A tryptophan on a helix, with glutamates and other hydrophobic residues nearby, is the landmark of this site on a DUF6176 family protein from Streptococcus suis. The binder is a 125-residue nanobody. All structures and outcomes here are model predictions, untested in the laboratory.

Target sequence: MKLNVELSRFRVKEGKTVQVDEWMAFLNEHMEDTLLTLEGEKMYVETIFREVLDGREYLYWYSIQAEGGNEVEDSESYIDKKHLEYWEECIDPSYGMVDLEPQVIMIPKPIYETMEELDRQYDETFKK

Starting nanobody: QVQLQESGGGLVQAGGSLRLSCAASGRTSSIKTTGWFRQAPGKEREFVAAIRADNGKTKYVDSVKGRFTISRDNSKNTVYLEMNSLKPEDTAVYYCGASLSSHNRLPGGFLASYWGQGTQVTVSS

Predicted complex (target, then binder):
């Protein structure tokens, strides 16, 4: 199994703080359905962080994902469609993004083995 | 960690064609997405096209669909933008951009963390 451990920084468009609040509330309020979309993507951990730095608002995506899952842009899920709408509304494309480079990845063996089992079972669950 | 170098820009008459190249060096095996952006004088930089390393899936801004084609040569770590039926409004500095992130979730575009220096494309009428 190959895991991708990533941390990416994006900038929020000026004036979109309320819409980001709505976006995060939407994900939290629909957590059960949100977690189902993560299973299809082989996304084992996803955490979104928010920061205001020097008057600009930033969102960070931290994730642990195996290769070979579904892509969010191709999803038929209402959750994923709404998520992409918020993304387009809130994320400042002129900033681009920053890929932070992982230096040390620490996953205890029992947790790693659980991820390997999920990876092995994926085709039985999603690609029948 | 990733360096990008564009080439192939120039002056062309409307209706003509150009091929832009973006050569990547450094940690190229970590690149997930490469794409093209452009910036006309007095305007913000805008997305043009992107291609994914893992599956070859492409995206284009509507104004270039059917006219521009993005492609990748993995053996050369090079991404191309074939620009056909060029119009004066395609005049801009074209930038290559790349991301190492699997979280490029912008439906109408691609967000980059590494940039080339840009190459000028001028389309005369």
């Amino acid at each position: 199994m190959k895991l991708n451990v990533e941390l990416s920084r994006f900038r929020v468009k000026e004036g979109k703080t309320v819409q980001v609040d709505e976006w995060m509330a939407f994900l939290n309020e629909h957590m059960e359905d949100t977690l189902l979309t993560l299973e299809g993507e082989k996304m084992y951990v996803e955490t979104i962080f928010r920061e205001v730095l020097d008057g600009r608002e930033y969102l960070y995506w931290y994730s642990i994902q195996a290769e070979g899952g579904n892509e969010v842009e191709d999803s038929e899920s209402y959750i994923d469609k709404k998520h992409l709408e918020y993304w387009e509304e809130c994320i400042d494309p002129s900033y681009g993004m920053v890929d932070l480079e992982p230096q040390v990845i620490m996953i205890p063996k029992p947790i790693y083995e659980t991820m390997e089992e999920l990876d092995r079972q994926y085709d039985e669950t999603f690609k029948k | 960690q990733v360096q990008l170098q564009e080439s192939g820009g120039g002056l062309v008459q409307a209706g003509g064609s150009l091929r832009l190249s973006c050569a990547a060096s450094g940690r190229t095996s970590s690149i997930k997405t490469t794409g093209w952006f452009r910036q006309a004088p007095g305007k913000e930089r805008e997305f043009v096209a992107a291609i994914r390393a893992d599956n070859g899936k492409t995206k284009y801004v509507d104004s270039v669909k059917g006219r521009f084609t993005i492609s990748r040569d993995n053996s050369k770590n090079t991404v191309y933008l074939e620009m056909n039926s060029l119009k004066p409004e395609d005049t801009a500095v074209y930038y290559c951009g790349a991301s190492l992130s699997s979280h490029n979730r912008l439906p109408g575009g691609f967000l980059a963390s590494y940039w080339g220096q840009g190459t000028q494309v001028t389309v005369s009428s």

Numbering runs sequentially along each chain, without an antibody scheme. Mutations are always in the nanobody, and each mutant is compared with the reference, the best design so far. At the start, CDR3 makes most of the contacts, CDR2 meets the target's E71 and D74, and R27 in CDR1 pairs with the target's E101.

Q: What does R105M do in CDR3?

A: It is predicted to be tolerated, and the reference stands. Arginine forms salt bridges with the target's E41 and E46, hydrogen-bonds to H83 and lies against V72 and W87. Uncharged methionine only grazes the target's E73. The contacts do not explain why this loss costs so little.

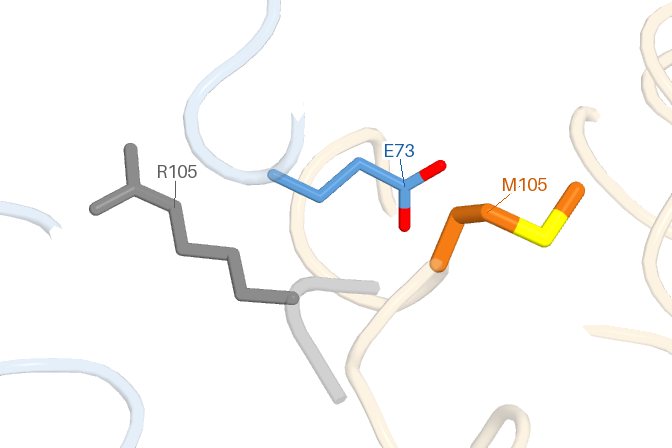
R105M near the target's E73, with the old binder overlaid on the new pose, the old side chain gray, the new one orange and target residues blue. Dashes in these pictures mark polar contacts in a single prediction; the text goes by what most predictions agree on, which may be fewer bonds.

Q: How do N104L and S113A fare together in CDR3?

A: Computed binding goes down, and the pair is dropped. N104 only brushes the target's E73 and M97, while S113 rests along M97 to D99 and hydrogen-bonds to D99. Both replacements remove polar groups, but the mutant cannot be placed reliably, so its contacts are unknown.

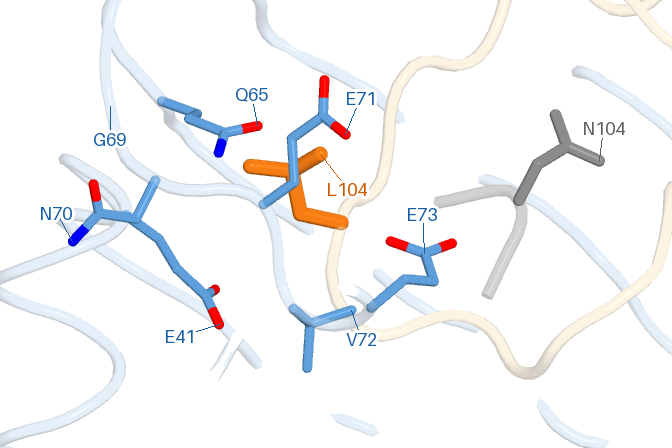
N104L overlaid on the earlier design's pose, beside the target's E41, Q65 and G69 to E73.

Q: What about G108F, also in CDR3?

A: This mutation is predicted to be advantageous and enters the reference. Glycine makes no lasting contact, whereas phenylalanine hydrogen-bonds through its backbone to the target's E73. N104 gains contacts with the target's E41 and S101 bonds to E6, while bonds to S8, S63 and D99 are lost. The ring itself gains no partner, so replacing a flexible glycine may help by reshaping the loop.

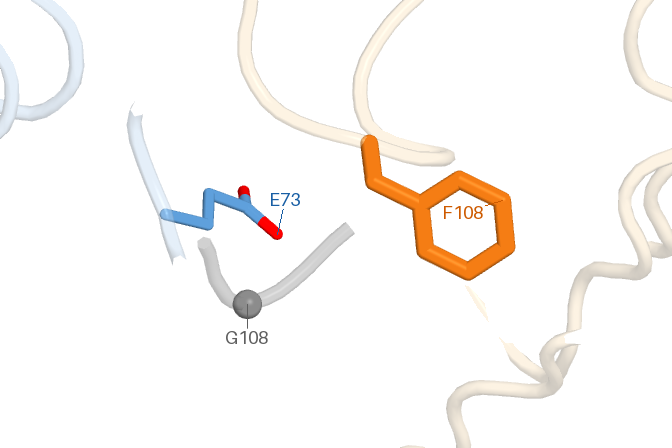
G108F and the target's E73, with the old binder overlaid on the new pose.

Q: What follows from R52K in CDR2 with L100Y, S102T and S113W in CDR3?

A: The set is predicted to be damaging and is discarded. In the reference, R52 pairs with the target's E71, L100 skims E6 and D99, S102 meets N4 and E6, and S113 bonds to D99. The mutant has no trustworthy placement. Added bulk could crowd the interface, but no single mutation can be blamed.

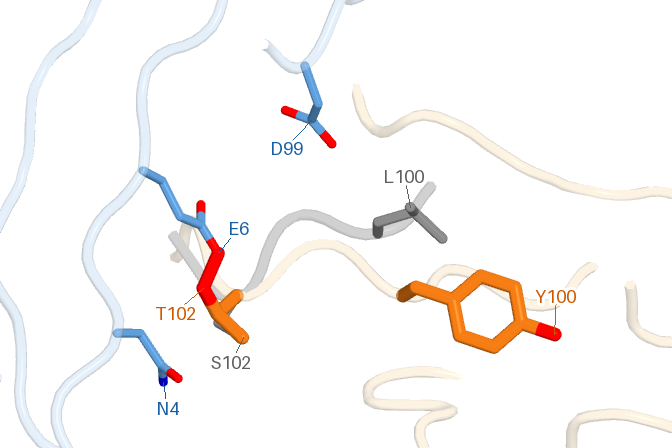
S102T and L100Y with the target's N4, E6 and D99.

Q: What happens with S101N in CDR3?

A: Computed binding holds level, so serine stays. Serine hydrogen-bonds to the target's E6, while the longer asparagine lies against E6 and bonds to S8 and D99. L100 regains its backbone bond to the target's D99, but N104 loses its bond to E41. The exchanges may simply balance.

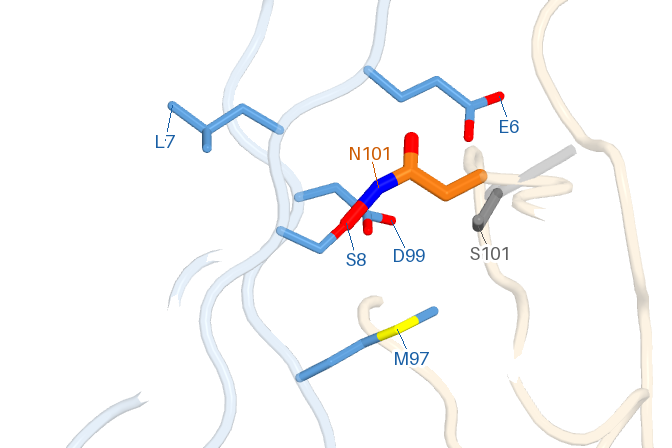
S101N among the target's E6, S8, M97 and D99.

Q: How does CDR3 take S101Y, L111P, A112Y and S113N?

A: They are predicted to be tolerated, and none is kept. Y101 trades the bond to the target's E6 for contact with S8 and M97. P111 touches P93 in place of leucine's F10, W87, G96 and M97. Y112 loses alanine's backbone bond to M97, while N113 still bonds to D99. The nanobody's L106 and F110 pick up M97 and F10, perhaps making up for the missing leucine.

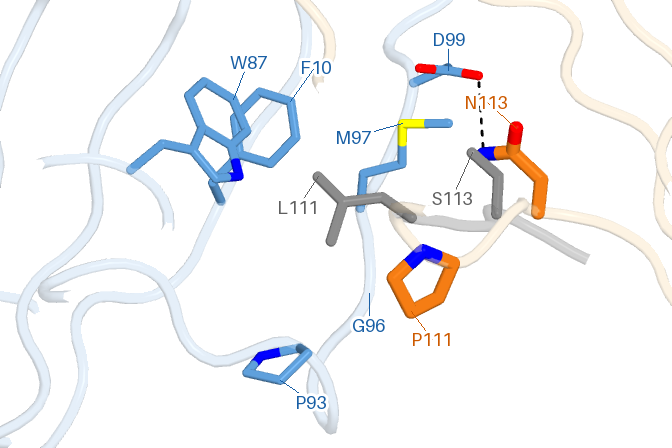
L111P and S113N with the target's F10, W87, P93, M97 and D99.

Q: And N104L alone, in the current CDR3?

A: Computed binding is essentially unchanged, as is the reference. Leucine gives up asparagine's hydrogen bonds to the backbone of the target's E41 and N70, but stays against E41 and E71 and keeps its own backbone bonds to Q65 and V72. The earlier drop may therefore reflect S113A, or the different loop before G108F.

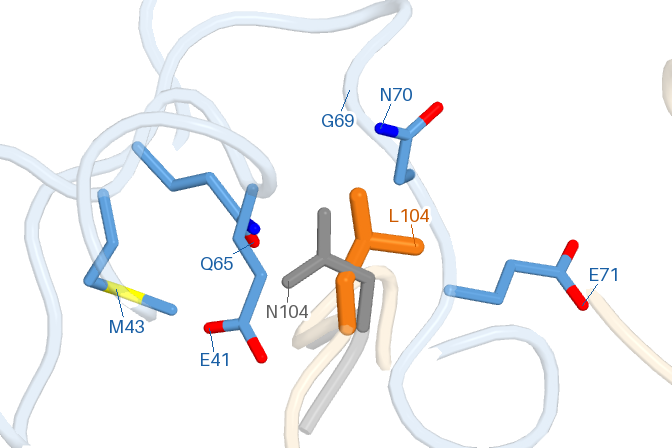
N104L among the target's E41, Q65, G69, N70 and E71.

Q: What comes of H103N and N104R in CDR3?

A: Computed binding goes up, and both join the reference. Histidine lies against the target's M43 and W61, whereas the smaller asparagine hydrogen-bonds to S63. R104 keeps the backbone bonds to Q65 and V72 and adds a salt bridge with E71. Positive charge plausibly suits this acidic stretch, though neither mutation is isolated.

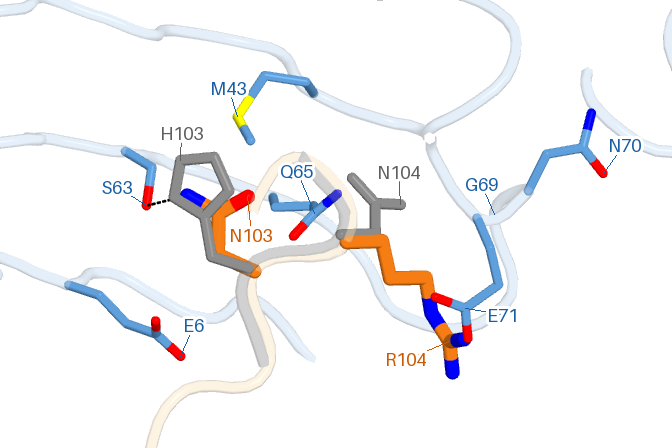
N104R and H103N with the target's S63, Q65, G69, N70 and E71.

Q: How do N103Y, R104N, F108S and F110P affect CDR3?

A: Together they are predicted to be damaging, and the reference holds. Y103 loses the bond to the target's S63, and N104 loses E71 and V72, keeping only the backbone bond to Q65. S108 still bonds to E73, while P110 gives up faint contacts with E88 and P93. The losses at 103 and 104 are a plausible cause, but an unproven one.

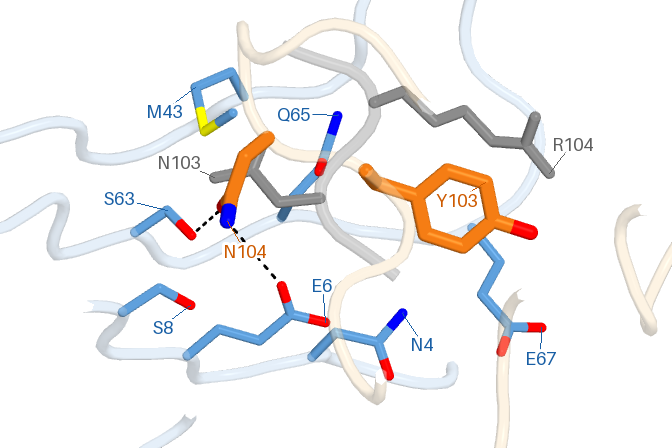
R104N and N103Y near the target's E6, M43, S63 and Q65, with the old binder overlaid on the new pose.

Q: What does A112T do late in CDR3?

A: The predicted effect is neutral, and alanine remains. Both residues bond backbone to backbone with the target's M97, an interaction that needs no particular side chain. L111 gains contact with the target's P93, to no evident benefit.

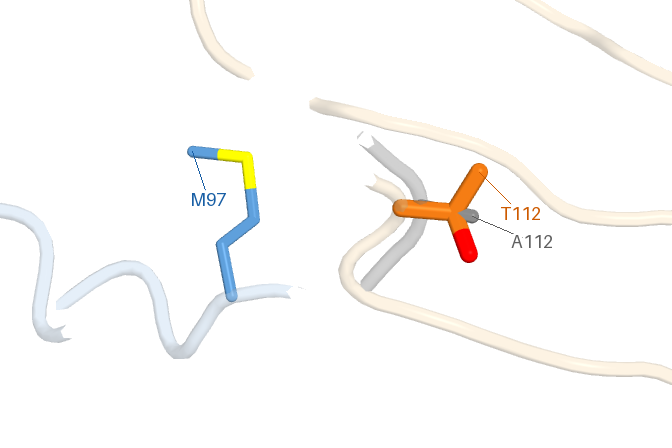
A112T beside the target's M97.

Q: What about K57N in CDR2 with S102W, F110I and S113K in CDR3?

A: The combination is predicted to be tolerated and is not adopted. N57 loses lysine's salt bridge with the target's D74, and K113 loses serine's bond to D99. I110, like phenylalanine here, makes only glancing contact. W102 gives up a side-chain bond to the target's E6 but keeps the backbone one and spreads against N4 and E67, which may offset the losses.

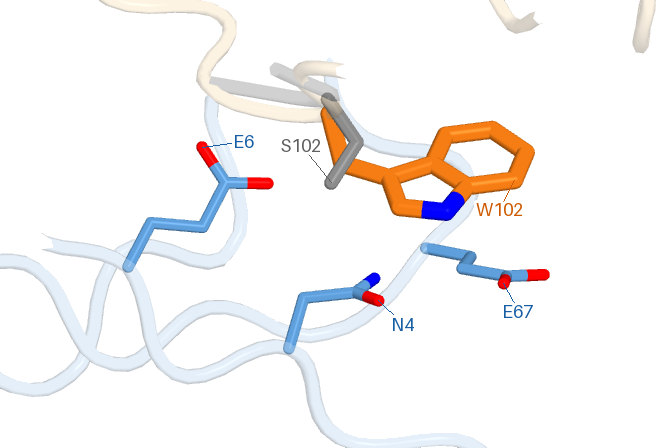
S102W with the target's N4, E6 and E67.

Q: How does L106I fare in CDR3?

A: Computed binding hardly moves, so the reference is retained. Isoleucine keeps leucine's contacts with the target's F10 and W87 but loses W61, while L100 and N103 gain backbone bonds to the target's D99 and E6. Either greasy side chain seems to suit this aromatic patch.

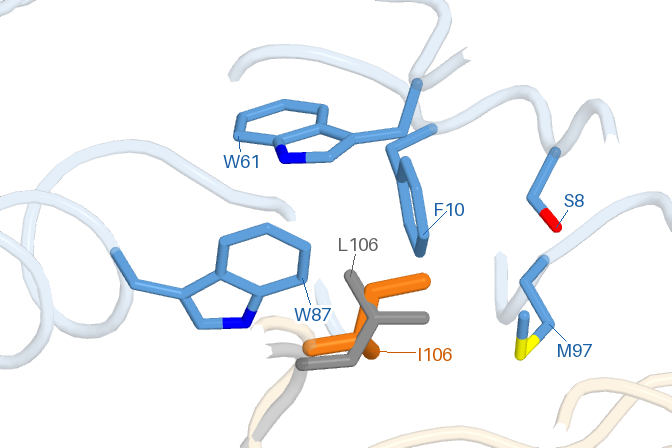
L106I with the target's F10, W61 and W87.

Q: What if A53L in CDR2 joins S102N, L106I and A112T in CDR3?

A: Computed binding goes up sharply, and all are carried forward. Position 53 has no persistent target contact before or after. N102 keeps only the backbone bond to the target's E6, losing serine's bonds to N4 and E6. I106 again meets F10 and W87, T112 holds M97, and F108 gains contact with E71. These contacts do not account for so large a gain. L106I and A112T are each neutral alone, which points to A53L, S102N or a joint effect.

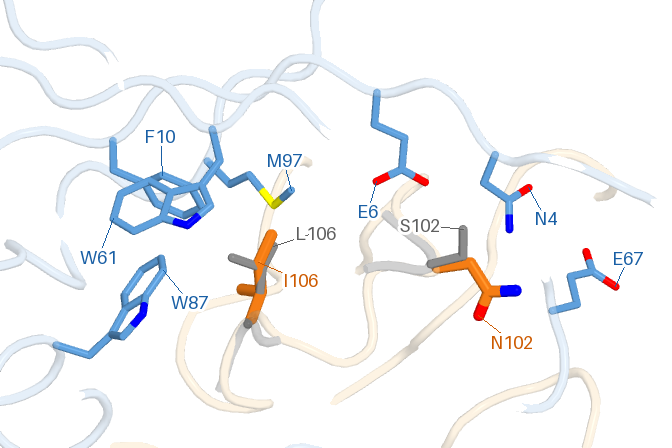
L106I and S102N with the target's N4, E6, F10, W61 and W87.

Q: What results from R27E in CDR1 with S99V, N103S and F110Y in CDR3?

A: This mutant is predicted to be strongly damaging and is set aside. Charge reversal at 27 removes the salt bridge with the target's E101. S103 swaps the bond to S63 for a backbone bond to E6, and V99, like serine, just skims M97. F110 in the reference now nestles against the target's W87, E88, I91 and P93, a patch the more polar tyrosine only brushes. R105 also loosens from the target's L38, E41 and M43, so several losses could contribute.

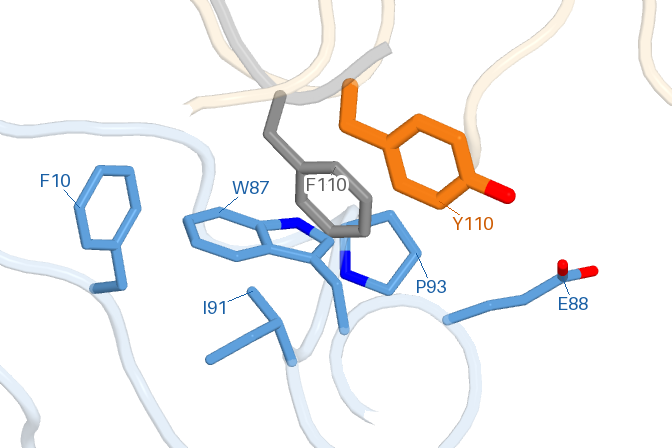
F110Y with the target's W87, E88, I91 and P93.

Q: And S99F with F110R in CDR3?

A: Computed binding goes down steeply, and neither is kept. F99 scarcely reaches the target's M97, much like serine. R110 forms a salt bridge with the target's E88 but abandons W87, I91 and P93, and R105 loses L38 and M43. Charge may be a poor substitute for hydrophobic contact here, although this mutant and the previous one both also enlarge residue 99.

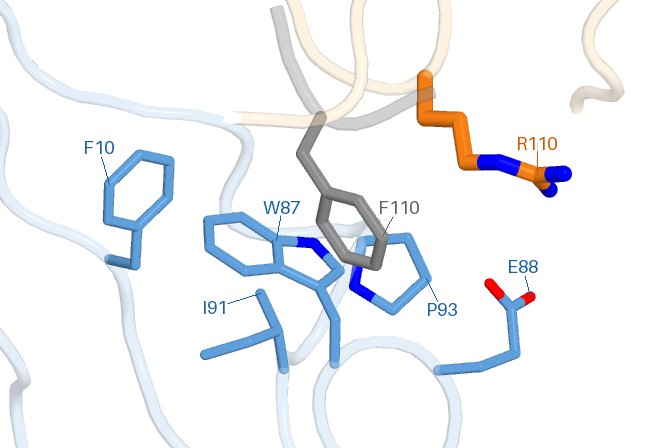
F110R with the target's W87, E88, I91 and P93.

Q: What does S99G do in CDR3?

A: It is predicted to be advantageous and becomes part of the reference. Serine's slight touch on the target's M97 disappears, but I106 and S113 gain contacts with M97, and L100 settles against D99. N102 loses its backbone bond to the target's E6. Removing the side chain may let the loop seat better, consistent with the declines in mutants carrying valine or phenylalanine here.

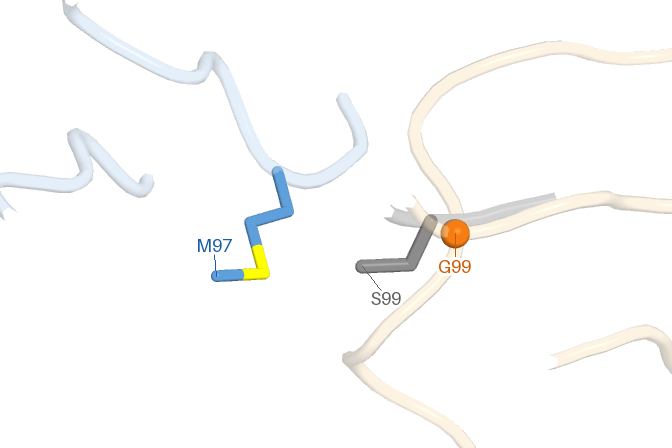
S99G near the target's M97.

The best design carries A53L, S99G, S102N, H103N, N104R, L106I, G108F and A112T. Its computed binding is far above the start's, and its interface is modelled with confidence.

Final nanobody: QVQLQESGGGLVQAGGSLRLSCAASGRTSSIKTTGWFRQAPGKEREFVAAIRLDNGKTKYVDSVKGRFTISRDNSKNTVYLEMNSLKPEDTAVYYCGAGLSNNRRIPFGFLTSYWGQGTQVTVSS

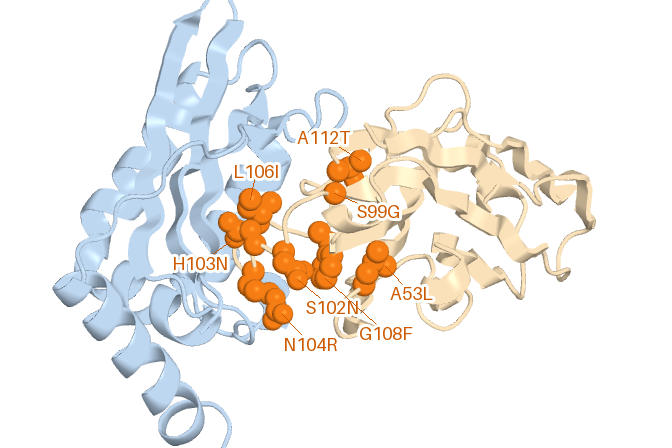
The final complex, with the target pale blue, the binder pale orange and side chains that differ from the start as orange spheres.

Q: What does this target want from a binder?

A: The predictions favor a CDR3 that combines hydrophobic and positive side chains. Leucine or isoleucine at 106, P107 and F110 cover the surface around the target's W87, from F10 to I91 and P93. R104, with R52 and K57 in CDR2, meets the target's acidic E71 and D74. R105 pairs with the target's E41, E46 and D80, although methionine is tolerated in the starting design.

Small polar residues at 101, 103 and 113 supply hydrogen bonds to the target's E6, S63 and D99, while the backbone at 104, 108 and 112 holds its V72, E73 and M97. Glycine is favored at 99, and phenylalanine over glycine at 108. The changes to avoid, all seen only in combinations, are larger residues at 99, tyrosine or arginine in place of a well-seated F110, negative charge at 27 and tyrosine at 103.